# Minibinder variants against a DUF4440 domain-containing protein

The target is a DUF4440 domain-containing protein from Actinomycetes.

Target sequence: MNAHDTETEPFAGLHAHLAAYVTAFNAGDAQAVDQVYEEASVVVPSPGVPMTGPARAAATAHLLSWGLPIEAALRHVYVCGDIALLIVDWAIRGTAPDGTAVDLSGTSTDVVRQGPDGRWCYVIDNPFGTAMPESGAG

Starting binder, the first parent: SKPIYLNQYDLPAIMMLAVVLEELPDDVDVNDITLEYIKDVLRKHGVEESHVDALAERTYEIYEHTVKNR

Predicted structure:
């Protein structure tokens, strides 16, 4: 068993990044969630629907306010210097306080960047990856 | 109240609703949000025109079930 892998250090930091996101999300801590994003980051909840800056922050805070947990599993990691591509299976399931049934899931393709402090932060949070969302227009 | 069912295809509407609420002018009552205001917000944030109508309609529906008159 090879104990010294060339990707061991970035892999640990990338798992820590995802764990920090999940922990902050499940605590409903919008400020902590914001700390795992770069200021100029973009979230793309579906193709053609970008969110940046204060809009991105408001959107994640709103999602958190429903009090439903997220589960996330890192499927693949590809590292190139201070940039990594994450493939993450995720789900948010439950019943909101008003009785709304929620069953959100997908496989994201996320870009993260390592800052000067060694922490990895989202540059692109792309929850559907390559999947096309369902269209009401057909 | 009646439950609404939300799935993964509703994520963009859920997230856009937050933007709609955040950007609402202080002198506009949250109960007076209109479909046309939602469309304006979507366009302001770069939503491709081909997505605007369907996304705005779903955002409005979620707003009605989760925010309006709450």
């Amino acid at each position: 068993m090879n104990a010294h892998d060339t990707e061991t250090e970035p892999f640990a930091g990338l798992h820590a990044h995802l764990a920090a996101y999940v922990t902050a999300f499940n605590a409903g801590d919008a400020q902590a969630v914001d700390q795992v994003y770069e200021e100029a980051s973009v979230v793309v909840p579906s193709p053609g629907v970008p969110m940046t800056g204060p809009a991105r922050a408001a959107a994640t805070a709103h999602l958190l306010s429903w009090g439903l947990p997220i589960e996330a599993a890192l499927r693949h990691v590809y590292v190139c210097g201070d940039i990594a591509l994450l493939i993450v299976d995720w789900a948010i399931r439950g019943t909101a306080p008003d009785g709304t049934a929620v069953d959100l899931s997908g496989t994201s393709t996320d870009v993260v960047r390592q800052g000067p402090d060694g922490r990895w932060c989202y540059v692109i949070d792309n929850p559907f990856g390559t999947a096309m969302p369902e269209s009401g227009a057909g | 109240s009646k439950p609404i069912y939300l799935n993964q295809y509703d994520l963009p509407a859920i997230m856009m609703l937050a933007v709609v609420l955040e950007e609402l002018p202080d002198d506009v009552d949250v109960n007076d949000i209109t479909l046309e205001y939602i469309k304006d917000v979507l366009r302001k944030h770069g939503v491709e025109e081909s997505h605007v109508d369907a996304l705005a309609e779903r955002t409005y529906e979620i707003y009605e079930h989760t925010v309006k008159n709450r």

Every structure and effect described here comes from computational modelling of the interface, not from measurement.

## L6E

The predicted effect of L6E is that binding gets weaker. In the parent, loop residue Leu6 rests against target Trp66 and Thr100, while its backbone hydrogen-bonds to those of target Ala101 and Asp103. The variant cannot be placed reliably, but a carboxylate plausibly suits this nonpolar spot poorly. Leu6 stays.

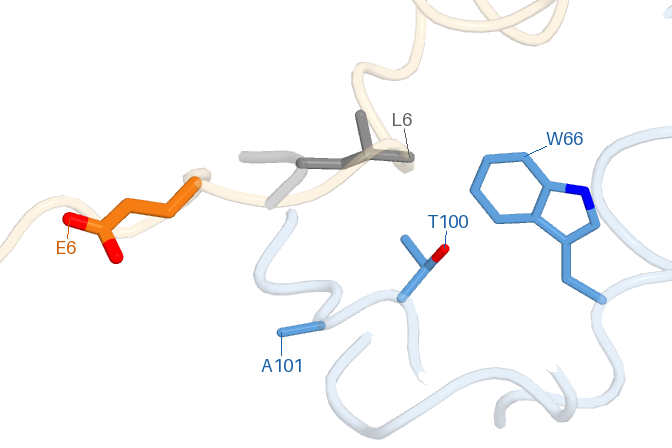
L6E laid onto the parent's pose, with the old side chain gray, the new one orange, and target Trp66, Thr100 and Ala101 blue. Each close-up shows one of several predicted models, with close polar atoms joined by dashes; the discussion ignores those that don't recur across predictions.

## Q8H and L11K

With Q8H and L11K, both in helix 1, the binder is predicted to hold the target less tightly. The parent's Gln8 touches target Phe128 and shares a backbone hydrogen bond with Asp103, while its Leu11 sits among target Pro45, Leu63, Pro127 and Phe128. With no dependable pose for the variant, the loss cannot be traced to either edit, and both are dropped.

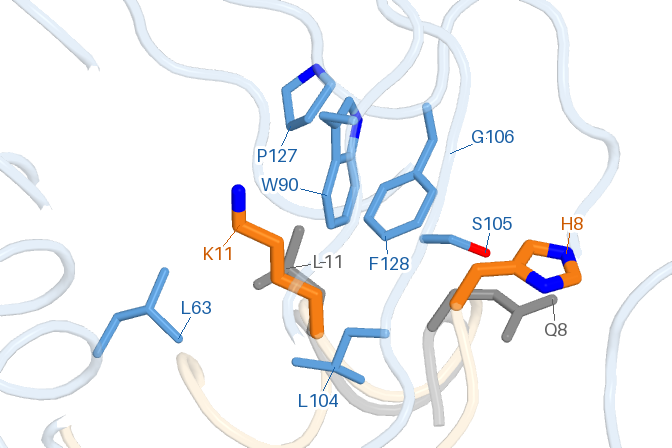
Q8H and L11K with target Leu63, Trp90, Pro127 and Phe128.

## M16K

M16K appears to have little effect on modelled binding. Met16, in binder helix 1, lies against target Val49 and Met51. Lysine keeps the first contact and trades the second for a hydrogen bond to the backbone of target Pro50, perhaps an even exchange. The parent is unchanged.

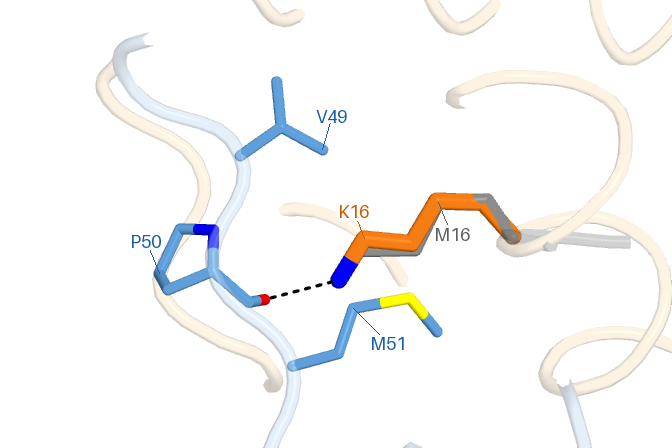
M16K beside target Val49, Pro50 and Met51.

## V47L and H65K

Introduced together, V47L and H65K are a predicted setback for binding. In the parent, loop residue Val47 meets target Val49, and His65 in helix 3 only grazes target Asp98. Leucine might crowd the loop contact, but the variant's placement is uncertain and neither edit is isolated. Neither is kept.

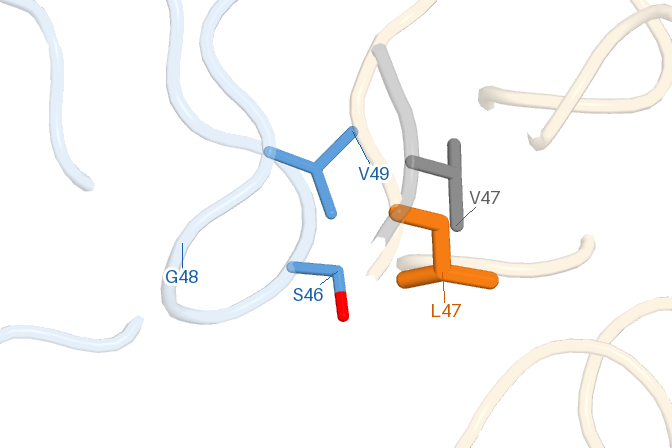
V47L near target Ser46, Gly48 and Val49.

## L6I

Next is L6I, which leaves predicted binding about the same. Isoleucine preserves the binder loop's backbone hydrogen bonds and its contact with target Trp66, and reaches target Val102 and Leu104 in place of Thr100. Elsewhere, binder Arg70 gains a salt bridge to target Asp98, while binder Gln8 and Leu11 lose target Phe128 and Pro45, respectively. These shifts may cancel, and Leu6 stays.

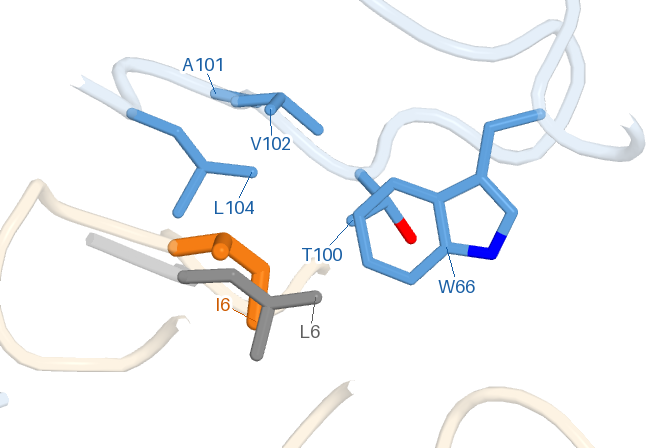
L6I among target Trp66, Thr100, Val102 and Leu104.

## Q8V and A18L

The expected effect of Q8V with A18L is weaker binding. In the parent's helix 1, Gln8 lies by target Asp103 and Phe128, and Ala18 fits against Ala58, Ala59 and His62 of a target helix. Leucine could be too bulky there, and branched valine is a poorer helix former than glutamine. No trustworthy pose distinguishes these possibilities, and the parent stands.

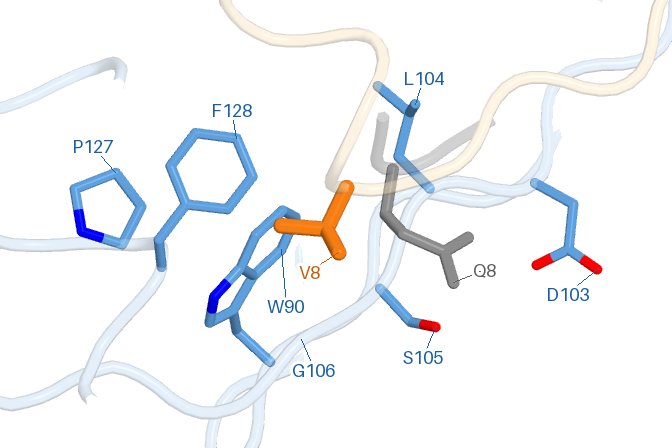
Q8V with target Trp90, Asp103, Leu104 and Phe128.

## L11F and I14R

With L11F and I14R, the binder is expected to bind less tightly. Both edits alter the nonpolar face of helix 1, where Leu11 meets the patch around target Leu63 and Ile14 contacts target Trp66 and Leu104. A rigid ring or a partly buried charge could disrupt that fit, though the modelled complex is too uncertain to tell. Both edits are discarded.

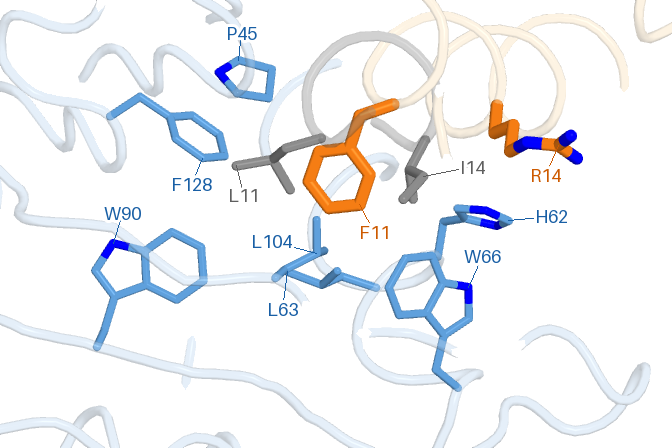
L11F and I14R facing target Pro45, Leu63, Trp66 and Leu104.

## I4M and H51R

I4M with H51R appears to improve computed binding. Met4 repeats the loop contacts of Ile4, touching target Thr100 and pairing with the backbone of target Ala101. In binder helix 3, Arg51 keeps histidine's hydrogen bond to the target Pro47 backbone and adds one to target Ser46.

Arginine's reach and multiple donor groups could explain the gain, but the edits are not tested separately. This variant becomes the parent.

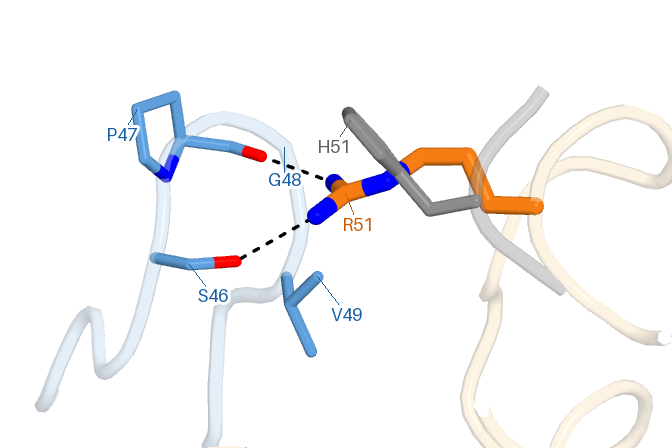
H51R beside target Ser46, Pro47, Gly48 and Val49.

## L6I in the Met4, Arg51 background

Introduced into this parent, L6I is a roughly neutral change for predicted binding. Ile6 retains leucine's contacts and adds target Val102 and Leu104, while binder His65 gains a hydrogen bond to target Thr100. The added contacts bring no clear benefit, so the edit is not carried forward.

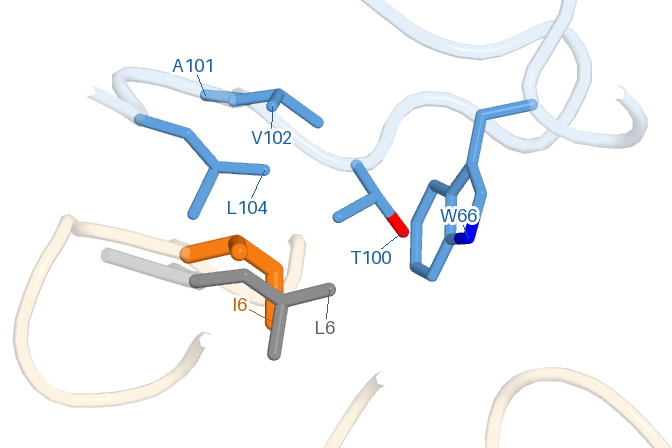
L6I with target Trp66, Thr100, Ala101, Val102 and Leu104.

## E22I and R70K

Next come E22I and R70K, which hardly change modelled binding. Position 22 in binder helix 1 touches target Ala58 as either glutamate or isoleucine, suggesting that its charge matters little. Loop position 70 has no lasting target contact before or after. Binder Tyr5 shifts from target Ala101 to Asp103. The parent is retained.

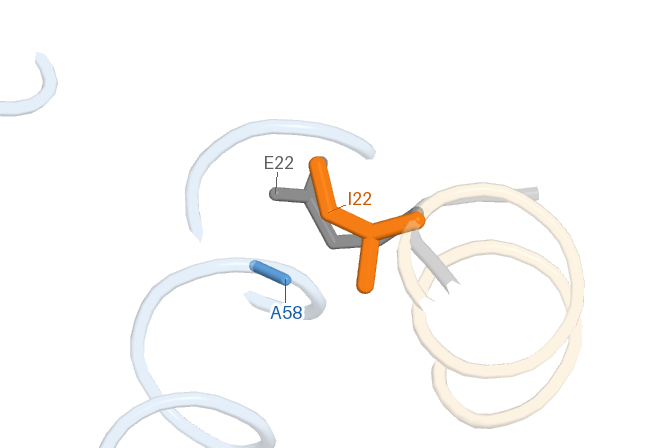
E22I next to target Ala58.

## H45N

The predicted effect of H45N is that binding gets much stronger. This position in binder helix 2 only brushes target Pro50 and Ala55 with either side chain, so its own contacts do not explain the result.

Elsewhere, binder Tyr5 leaves target Ala101 to lie against and hydrogen-bond with Asp103, and binder Met16 gains contact with target Val49. The smaller asparagine may act indirectly, by changing how the binder settles onto the target. H45N joins the parent.

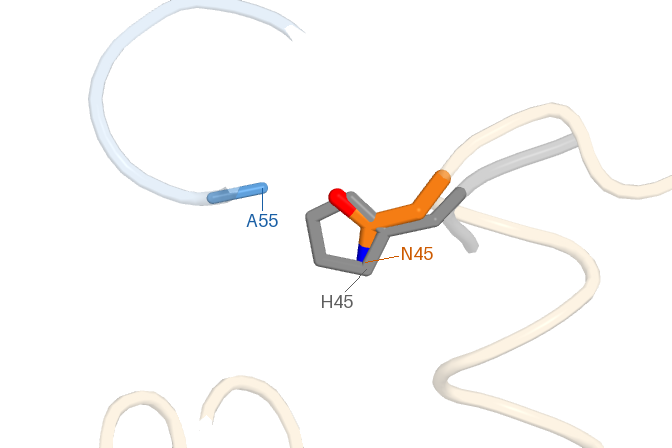
H45N near target Ala55.

## Y5K and L6I

With Y5K and L6I, the binder is predicted to bind far less tightly. Its Tyr5 interactions with target Asp103 disappear, and Lys5 scarcely reaches target Ala101. Binder Ile6 keeps the backbone pairing and target Trp66, exchanging Thr100 for Val102 and Leu104.

The losses spread beyond this loop: binder Tyr9 and Pro12 part from target Phe128 and Val49, and binder Glu48 loses its backbone hydrogen bond to target Gly48. Since L6I alone is neutral in earlier parents, Y5K or the combination is the likelier cause. Neither edit is kept.

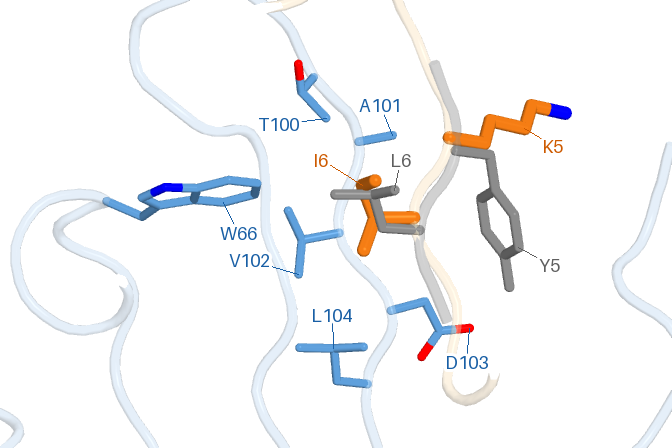
Y5K and L6I with target Trp66, Ala101, Asp103 and Leu104.

## Y5H and A18G

Y5H with A18G appears to improve modelled binding greatly. Binder His5 rests on target Ala101, giving up tyrosine's interactions with Asp103. Binder Ala18 contacts target Ala58 and His62 in the parent, whereas Gly18 only skims that helix.

Binder Leu17, Val19 and Ile62 now meet target His62, Ala59 and Trp66, respectively, although binder Pro12 and Met16 lose target Val49. Removing a methyl group may let the helices nest more closely, outweighing glycine's usual cost to helix stability, but His5 could also contribute. Both edits pass into the parent.

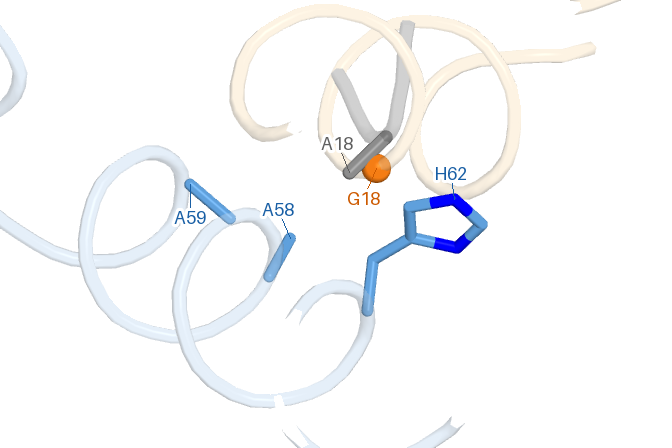
A18G opposite target Ala58, Ala59 and His62.

## T66I

Introduced into binder helix 3, T66I is about neutral for computed binding. Threonine and isoleucine both lean on target Trp66, so the smaller side chain may already supply the useful contact. Binder Thr66 stays.

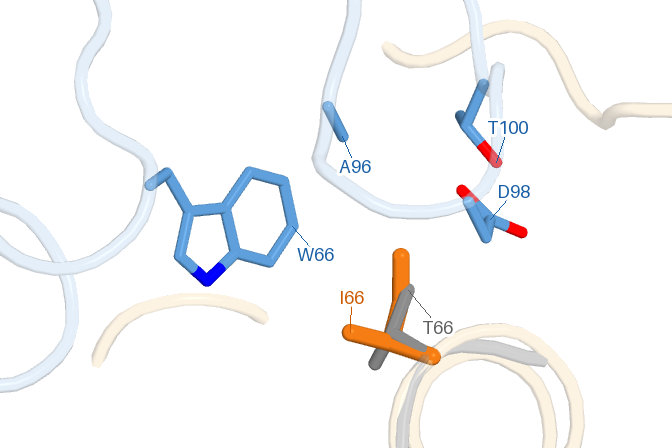
T66I with target Trp66, Ala96, Asp98 and Thr100.

## L6V

Consider L6V, which makes little difference to predicted binding. The shorter side chain loses target Trp66, keeps Thr100 and gains Val102 and Leu104, with the loop's backbone hydrogen bonds intact. This position seems to accept several aliphatic shapes. The parent keeps Leu6.

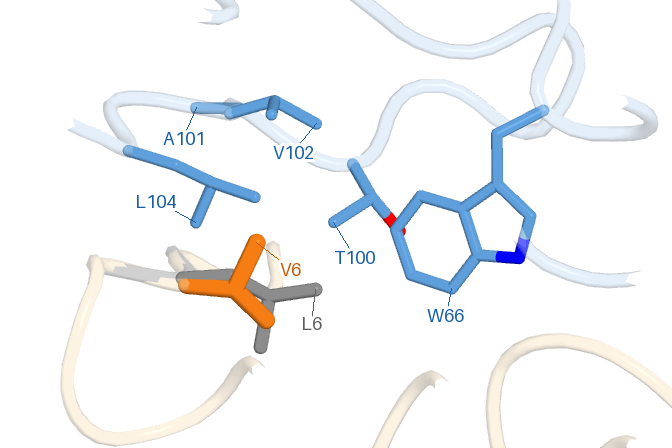
L6V among target Trp66, Thr100, Val102 and Leu104.

## H5K and R51M

The expected effect of H5K with R51M is that binding gets neither clearly stronger nor weaker. Binder Lys5 touches target Ala101 as histidine does. Binder Met51 loses arginine's hydrogen bonds to target Ser46 and Pro47, leaving only a glancing contact with the proline. Those bonds seem dispensable in this parent, unless Lys5 compensates. Neither edit is adopted.

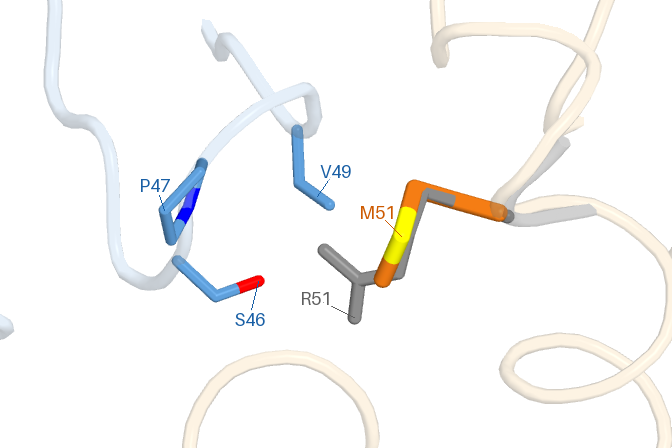
R51M near target Ser46, Pro47 and Val49.

## M4K and Q8I

With M4K and Q8I, the binder is modelled as binding about as tightly. Its Lys4 only grazes target Thr100 and Ala101, losing methionine's packing and backbone hydrogen bond. Its Ile8 meets target Trp90, whereas Gln8 in this parent lies against target Leu104 and Ser105.

Binder Leu6, His65 and Thr66 gain contacts with target Val102, Asp98 and Pro97, respectively, which may offset the looser loop. The parent stands.

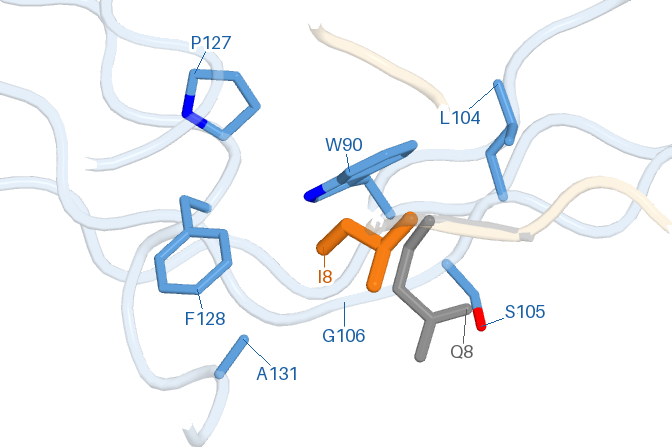
Q8I with target Trp90, Leu104, Ser105 and Phe128.

## H5Y and I62L

H5Y with I62L appears to have little effect on predicted binding. Binder position 5 still touches target Ala101, and position 62 in binder helix 3 still touches target Trp66. Restoring tyrosine at no evident cost hints that A18G drives the earlier gain, although I62L clouds the comparison. The parent is unchanged.

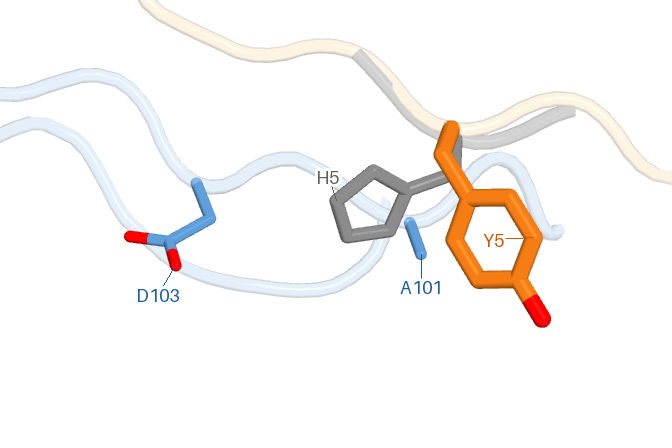
H5Y beside target Ala101 and Asp103.

## L11R

Introduced into helix 1, L11R is a roughly neutral change for modelled binding. Arginine keeps leucine's contacts with target Trp90 and Pro127 but loses Pro45 and Leu63, while binder Met15 picks up target Leu63. Arginine's long aliphatic stem may partly stand in for leucine, so a positive charge here is not always costly. Leu11 stays.

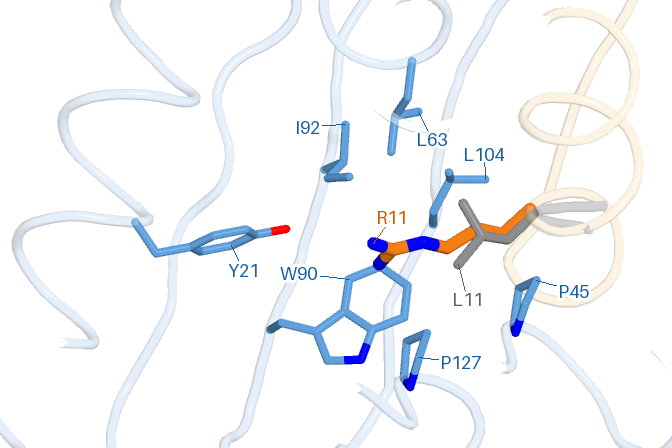
L11R among target Pro45, Leu63, Trp90 and Pro127.

## The best-ranked design

The best design is the Y5H and A18G variant, which also carries I4M, H45N and H51R. Its predicted binding is far better than that of the start, and its interface is modelled with confidence.

Final sequence: SKPMHLNQYDLPAIMMLGVVLEELPDDVDVNDITLEYIKDVLRKNGVEESRVDALAERTYEIYEHTVKNR

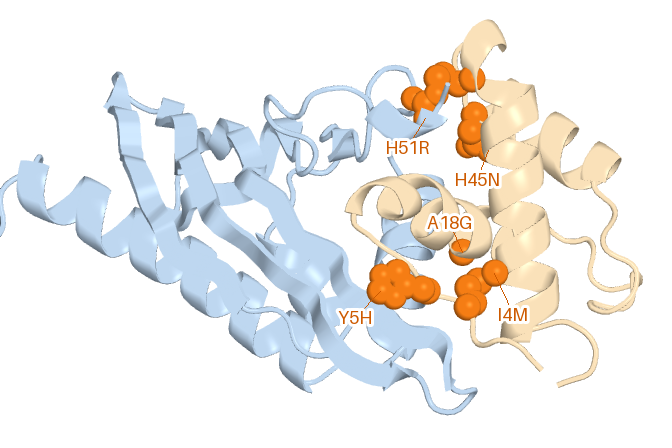
The whole final complex, with the target pale blue, the binder pale orange and the side chains that differ from the start as orange spheres.

## What this target wants from a binder

The predictions favor a largely nonpolar face on binder helix 1. Leu11, Pro12, Ile14, Met15 and Val19 cover a target surface that includes Pro45, Met51, Ala59, Leu63, Trp66, Trp90 and Leu104. Binder position 18 seems best kept very small against the target helix: glycine accompanies a large gain and leucine a loss, each alongside another edit.

Beside this face, the binder's opening loop pairs its backbone with target Ala101 and Asp103. Position 6 suits an aliphatic side chain, whether leucine, isoleucine or valine. Position 5 depends on context, since lysine accompanies a large loss when it replaces a tyrosine bonded to target Asp103, yet is tolerated in a later parent.

Around the edges, binder Ile62 and Thr66 flank target Trp66 and tolerate the aliphatic replacements tried, while binder Val47 and Leu55 cover target Val49. Asparagine is strongly preferred to histidine at binder position 45, apparently indirectly. Arginine at binder position 51 offers hydrogen bonds but does not seem essential.

The predictions argue against glutamate at binder position 6. From paired edits only, they also suggest caution with extra bulk at binder positions 18 and 47, an aromatic ring at 11 and a charge at 14.